Designing a minibinder against a Synchytrium ACB domain-containing protein

Target sequence: MCCKRLLVRSWIGQRTPSARSIHHIKCADFIQRAPKEPAPGFKPLSNAQRLEFYAAYKQGTIGKNTTDKPGMFNLEGRYKWDAWTQLGDMTPEAAMQKYVDLAIPFLKQFAGMSDEDLDKYISTFKPESRQDEVKKLIAELKEFAATL

Starting binder: SFEELKKDFLDAIEEKIKLAEEMGNEEDVKTFKQFKKELEGTDDPKEARKIALKFPPDDFEEWLEKWRRRRQQ

In silico complex, binder last:
Amino acid sequence: MCCKRLLVRSWIGQRTPSARSIHHIKCADFIQRAPKEPAPGFKPLSNAQRLEFYAAYKQGTIGKNTTDKPGMFNLEGRYKWDAWTQLGDMTPEAAMQKYVDLAIPFLKQFAGMSDEDLDKYISTFKPESRQDEVKKLIAELKEFAATL
Amino acid sequence: SFEELKKDFLDAIEEKIKLAEEMGNEEDVKTFKQFKKELEGTDDPKEARKIALKFPPDDFEEWLEKWRRRRQQ
């Protein structure tokens, strides 16, 4: 049940994928799917990091933020708005590269985990059917991280 | 009921405080902690409404409806 093709179709509707654009799409997909639980050799994204990814993604896909600032009570929206706005006139191409650059050290954590640590990590997921899903995801992440 | 609404507000404010703390935004932490404190100190629905309206900007009613929908899931 990976929704990669739906996400890719949305972006490919713009007709000109490049190698950078393809890496950006794959990075965004893996960042969304990455496990949230910490392990030896793996640190999940912090909220600050998530905002950096959000901002780079919005700038890369939409461009400069021209939306109204959310109100005080929509605090998460306000932080997202601020992060996107801070990128200013950064070009979409530069923003896509920034997204990939942010993703590389995070995704490469999986390449650095030993098989023993991965087996222990996978064994912590419940129900046990989830363990097979996580194992496949991590194998995909390690293969992708090797191309970066 | 008023008690359930007040609890939903306090829970939502606590989530905002946690987010502000994780972001290191001391001003937002202070603001929402003060809001929480004022709301906790009243049992009168009219006074609680005044407190809620004092702090939220124009999008407050919209945010409140979204919060209620999430709590009902």

All structures here are predicted, and each binding outcome is computed from them rather than measured.

What does A20L do to the starting design? Ala20, in the binder's first helix, only grazes the target's Leu75 and Tyr79.

Result: The mutation is predicted to weaken binding and is dropped. The variant has no reliable placement on the target, perhaps because leucine needs more room than this site offers.

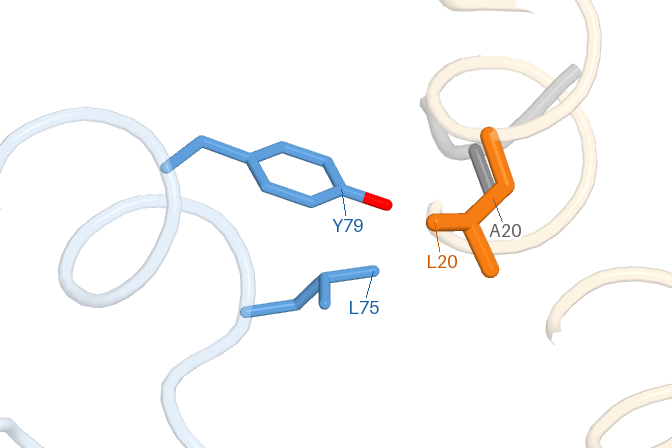
A20L overlaid on the earlier pose near target Leu75 and Tyr79, with the old side chain gray, the new one orange and target residues blue. Each close-up shows one of several predicted models, with close polar atoms joined by dashes; the discussion ignores those that don't recur across predictions.

How does E22A+M23E+R69K fare? In the first helix, Glu22 hydrogen-bonds to target Asn47, while Met23 rests against target Asn47, Ala48, Leu51 and Tyr79. Arg69, in the fourth helix, has no lasting contact.

Result: This variant scores below the starting design, which stays the current lead. Its pose is uncertain. Removing a hydrogen-bonding group and pushing a charge into a largely nonpolar patch could both hurt.

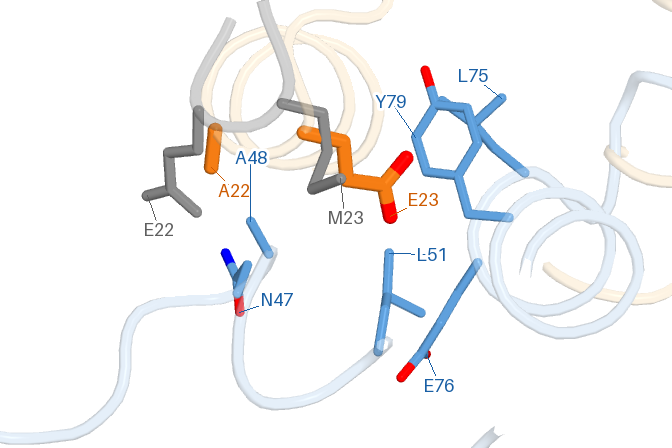
M23E and E22A overlaid on the earlier pose, with target Asn47, Ala48, Leu51 and Tyr79.

What happens with E22D+N25K? Binder Glu22 is the partner of target Asn47, and Asn25, in the following loop, brushes target Tyr79.

Result: The pair is predicted to strengthen binding and becomes the current lead. Asp22 keeps the hydrogen bond, and Lys25 now lies against Tyr79. The shorter acid may be easier to hold still, and lysine's carbon chain may suit the aromatic ring, but either could be responsible.

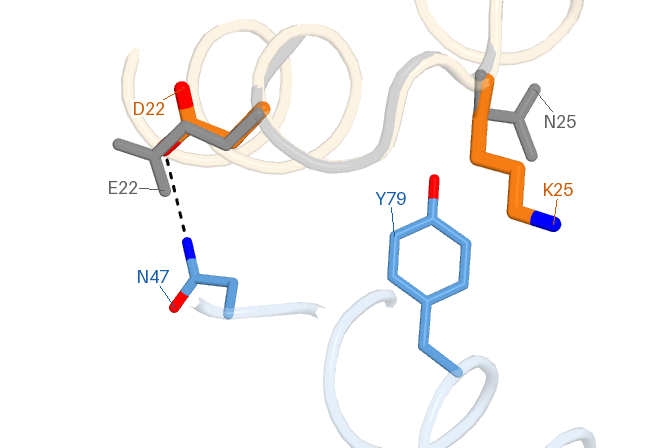
E22D and N25K with target Asn47 and Tyr79.

Does K50R matter? Lys50, in the binder's third helix, has no consistent contact with the target.

Result: Predicted binding is about the same, so Lys50 stays. Arginine also makes no steady contact, as fits a like-charged swap away from the interface. Binder Phe55 loses touch with target Met72 at no apparent cost.

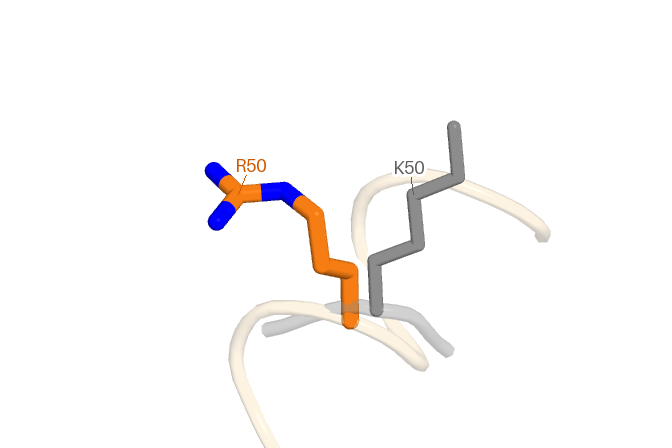
K50R, with no target residue close enough to be drawn.

What about L19N+D22E+F60M? In the first helix, Leu19 leans on target Glu76 and Tyr79, and Asp22 bonds to target Asn47. Phe60, in the fourth helix, has no regular target partner.

Result: The variant is expected to be a much weaker binder and is set aside. No dependable pose emerges. Glu22 could bond to Asn47 in the starting design, so suspicion falls on trading leucine's nonpolar surface for a polar amide, though this step cannot establish that.

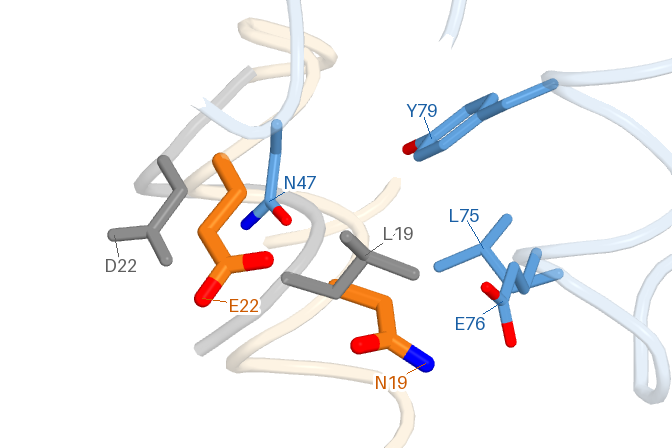
L19N and D22E overlaid on the earlier pose, with target Asn47, Leu75, Glu76 and Tyr79.

What follows from F32A? In the current lead, Phe32 reaches from the second helix to target Met72 and Leu75.

Result: The mutant is predicted to bind worse, and Phe32 is retained. Its placement on the target is uncertain. A methyl group probably cannot cover these two hydrophobic side chains as the ring does.

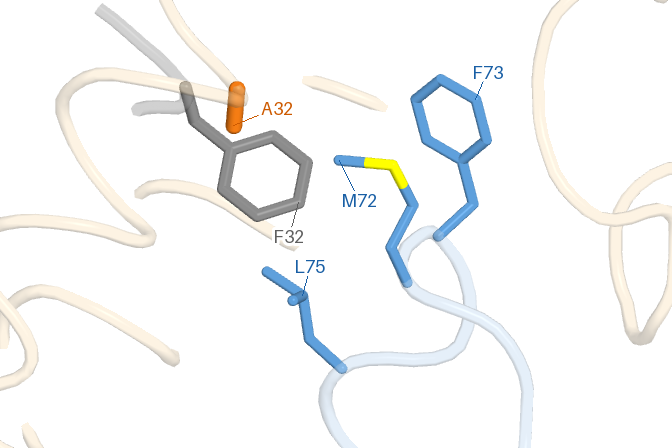
F32A with target Met72, Phe73 and Leu75.

How does L19M compare? Binder Leu19 still sits against target Glu76 and Tyr79.

Result: It scores far below the current lead and is discarded, with no trustworthy pose to inspect. Methionine is hydrophobic too, so that property alone seems insufficient. Leucine's compact, branched shape may be what fits.

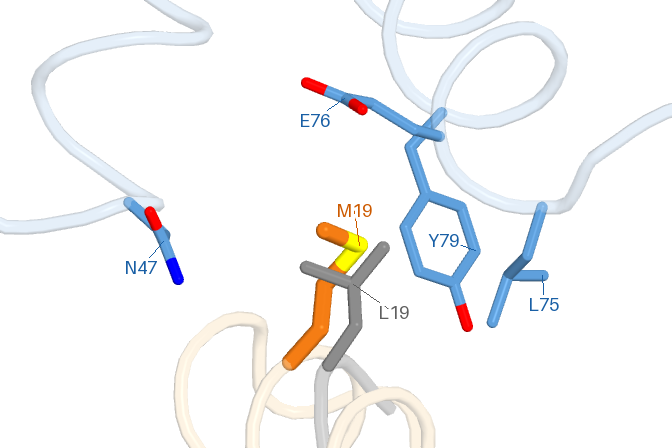
L19M with target Asn47, Leu75, Glu76 and Tyr79.

And M23L? Binder Met23 covers the patch formed by target Asn47, Ala48, Leu51 and Tyr79.

Result: Leucine is expected to give a stronger binder and joins the current lead. It touches the same four residues. Binder Leu19 now also reaches target Asn47, while binder Phe55 leaves target Met72. A less flexible side chain may fill the patch more snugly and give up less freedom on binding.

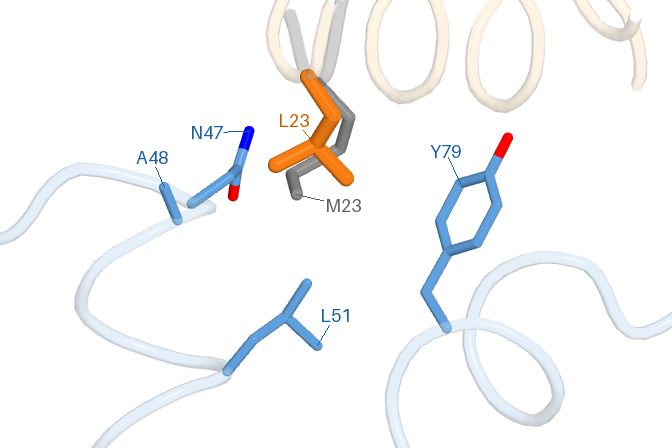
M23L with target Asn47, Ala48, Leu51 and Tyr79.

What does P56M bring? Pro56, in the loop before the binder's fourth helix, only skims target Met72 in the current lead.

Result: The variant is predicted to bind better and is carried forward. Met56 contacts target Phe73, as binder Ala12 now does, and binder Asp59 gains a hydrogen bond to the backbone of target Met72. The longer nonpolar side chain probably helps enclose the Phe73 ring, and removing proline may let the binder's loop adjust.

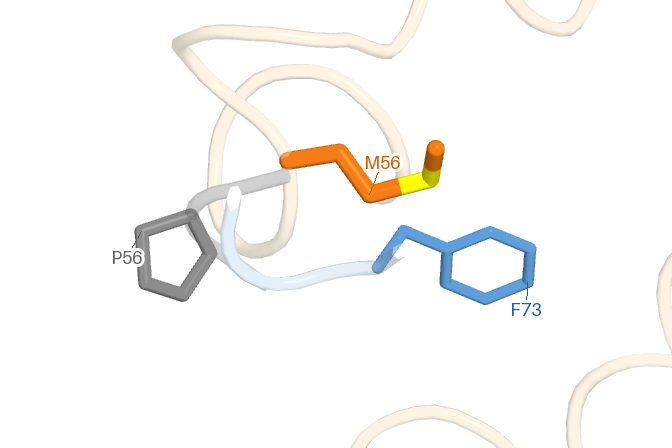
P56M with target Phe73.

Where does A12Y+T31F+D59N land? Ala12, in the first helix, touches target Phe73, and Thr31, in the second, touches target Met72. Loop residue Asp59 contacts target Gly71 and Phe73 and hydrogen-bonds to the backbone of Met72 and Phe73.

Result: It lands far below the current lead in predicted binding and is not kept. Tyr12 touches Phe73 and bonds to its backbone, and Phe31 meets Met72. However, Asn59 keeps only the Phe73 contact, without the hydrogen bonds, and binder Ile13 and Lys16 lose their hold on Phe73. Crowding by tyrosine and loss of the acid are both plausible causes.

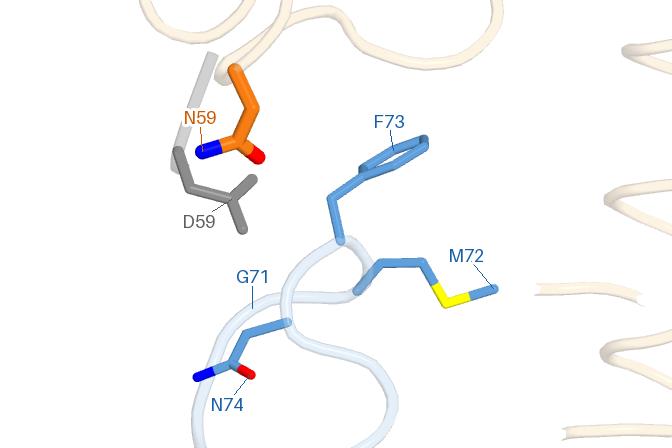
D59N with target Gly71, Met72, Phe73 and Asn74.

What is the effect of F32I+M56F+D59F? Binder Phe32 now touches target Met72, Phe73 and Leu75, Met56 touches Phe73, and Asp59 bonds to the backbone of that same target loop.

Result: Together these mutations are predicted to weaken binding greatly, and none is adopted. The pose becomes unreliable. Phe59 cannot make the acid's hydrogen bonds, and reshaping three neighbors of Phe73 at once may spoil its pocket.

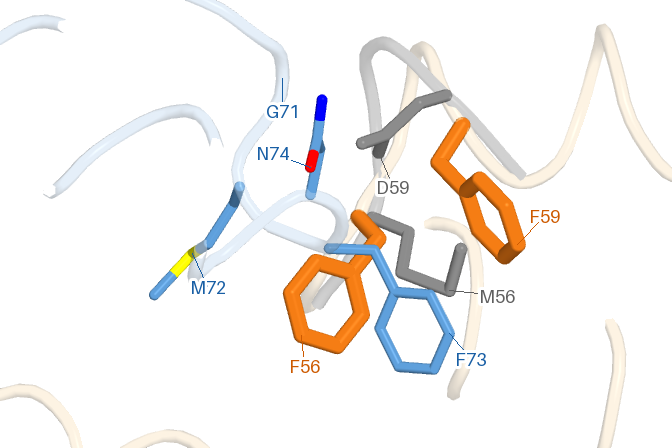
D59F and M56F overlaid on the earlier pose, with target Gly71, Met72, Phe73 and Asn74.

What happens with L23M in this newer background? Binder Leu23 lies against target Asn47, Ala48, Leu51 and Tyr79.

Result: The reversal scores below the current lead, so leucine stays. Met23 reaches the same residues, and binder Leu19 even adds a contact with target Leu75. The contacts alone do not explain the drop, but both directions of this swap favor leucine, which suggests a better fit.

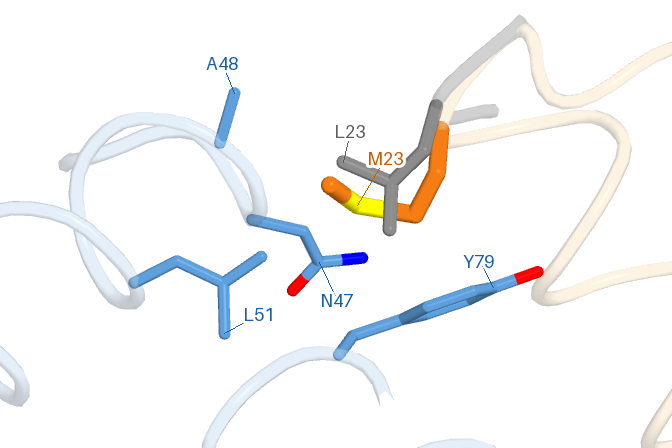
L23M with target Asn47, Ala48, Leu51 and Tyr79.

How does F9L+E14D+F60L perform? Phe9, in the first helix, touches target Phe73. Neither Glu14, in the same helix, nor Phe60, in the fourth, has a stable target contact.

Result: This combination scores above the current lead and replaces it. Leu9 still meets Phe73, Asp14 and Leu60 form no steady contacts, and binder Phe32 loses its contact with target Met72. No new interaction accounts for the gain. Packing around Phe73 may be subtly eased, but no single mutation can be credited.

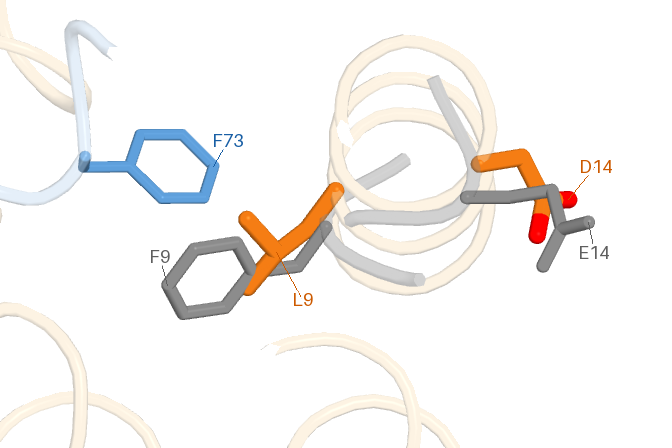
F9L and E14D with target Phe73.

What does D59Y do alone? Binder Asp59 touches target Gly71 and Phe73 and bonds to the backbone of Met72 and Phe73.

Result: The mutant is predicted to bind much worse, and Asp59 remains. Tyr59 touches Phe73 but loses Gly71 and the backbone hydrogen bonds. Asparagine and phenylalanine here also belonged to poorly scoring variants, so the target loop probably wants a carboxylate to accept hydrogen bonds from its NH groups.

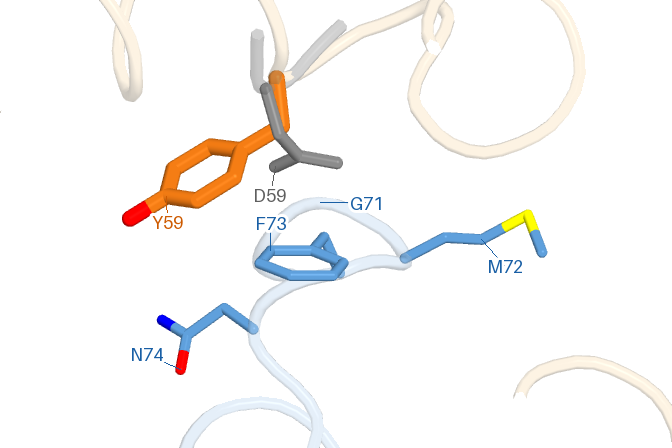
D59Y with target Gly71, Met72, Phe73 and Asn74.

And D59E? It replaces the same binder aspartate, with its grip on the target loop from Gly71 to Phe73.

Result: The variant scores about level with the current lead, which keeps Asp59. Glu59 preserves those contacts and adds a bond to the backbone of target Asn74, while binder Ala12 loses touch with Phe73. The acidic group appears to matter more than its exact reach.

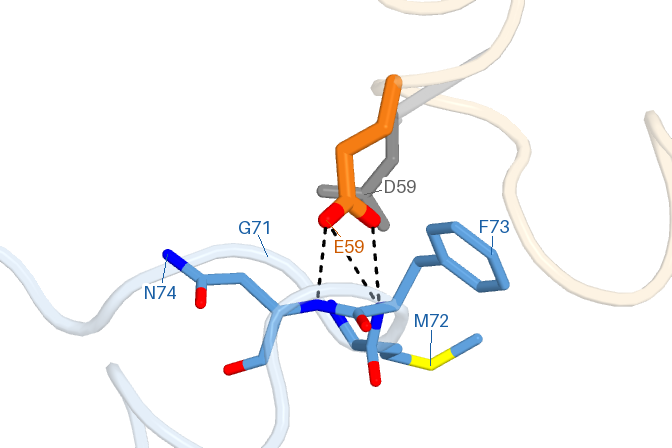
D59E with target Gly71, Met72, Phe73 and Asn74.

What comes of A12E+L23F? Binder Ala12 sits beside target Phe73, and Leu23 fills the patch of target Asn47, Ala48, Leu51 and Tyr79.

Result: The pair is expected to make a weaker binder and is left behind. Glu12 still touches Phe73, but Phe23 misses Ala48. Binder Leu19 trades target Asn47 for Leu75, and binder Asp22 loses its bond to Asn47. The larger ring may displace its neighbors, though a charge beside Phe73 could also contribute.

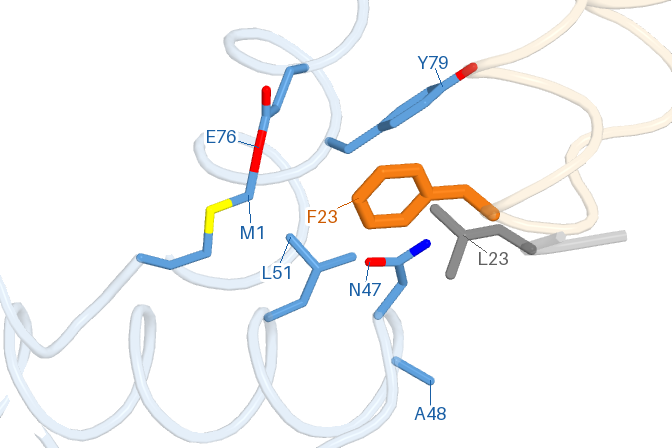
L23F with target Asn47, Ala48, Leu51 and Tyr79.

Does D22Q change anything? Binder Asp22 hydrogen-bonds to target Asn47.

Result: Glutamine is predicted to weaken binding, so aspartate stays. Gln22 still bonds to Asn47, leaving no lost contact to blame. A short, charged side chain may make a firmer bond than a longer, neutral one.

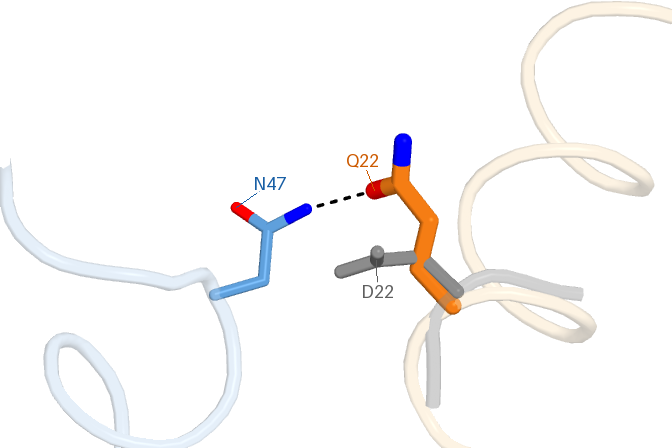
D22Q with target Asn47.

How does K16E fare? Lys16, in the binder's first helix, lies along target Phe73 and Leu75 and hydrogen-bonds to the Phe73 backbone.

Result: The mutant scores far below the current lead and is not taken up. Glu16 touches both residues but bonds to the Leu75 backbone instead. Lysine probably donates a hydrogen bond to the Phe73 carbonyl, which glutamate cannot do, and a negative charge may sit poorly near target Glu76.

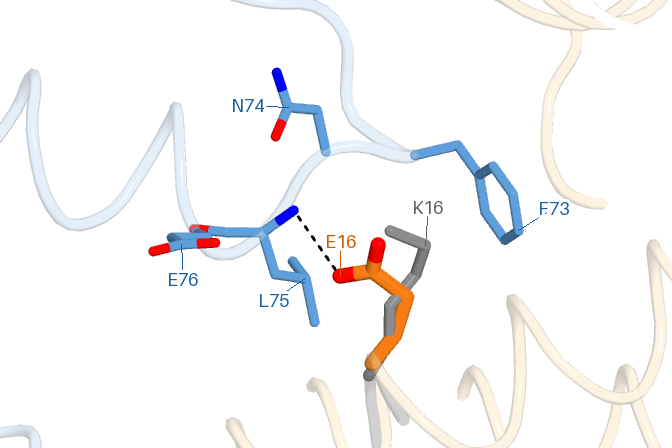
K16E with target Phe73, Asn74, Leu75 and Glu76.

The best design overall carries F9L+E14D+E22D+M23L+N25K+P56M+F60L. It is predicted to bind far better than the starting design, and its interface is modelled with confidence.

Final binder: SFEELKKDLLDAIDEKIKLAEDLGKEEDVKTFKQFKKELEGTDDPKEARKIALKFMPDDLEEWLEKWRRRRQQ

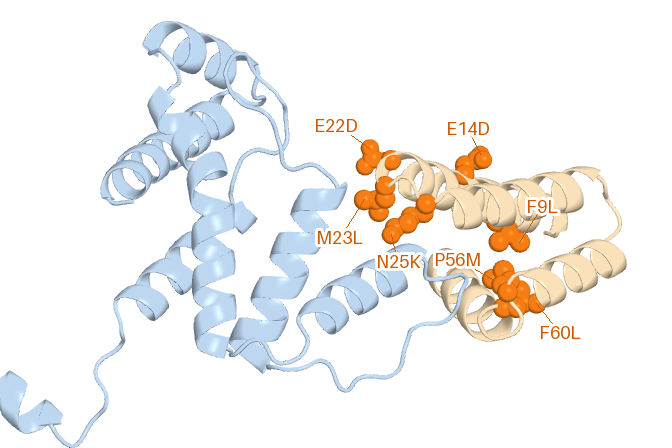
The final complex, with the target pale blue, the binder pale orange and side chains that differ from the start as orange spheres.

The predictions favor a binder that surrounds target Phe73 with nonpolar side chains. Here Leu9, Ala12, Ile13, Phe32, Phe35, Met56 and Trp63 form that pocket, with single mutations supporting a large residue at 32 and methionine over proline at 56. They also favor polar partners for the same target loop's backbone: lysine at binder position 16 and either aspartate or glutamate at 59.

Around target Asn47, Ala48, Leu51 and Tyr79, the predictions favor leucines at binder positions 19 and 23, a small residue at 20 and aspartate at 22 to bond with Asn47. Binder Lys25 and Asp28 also meet Tyr79, though neither is tested alone.

The changes to avoid, by these predictions, are reversing the charge at 16, removing the acid at 59, shrinking 32 to alanine, enlarging 20 to leucine, putting glutamine at 22 and replacing the leucine at 19 or 23 with methionine.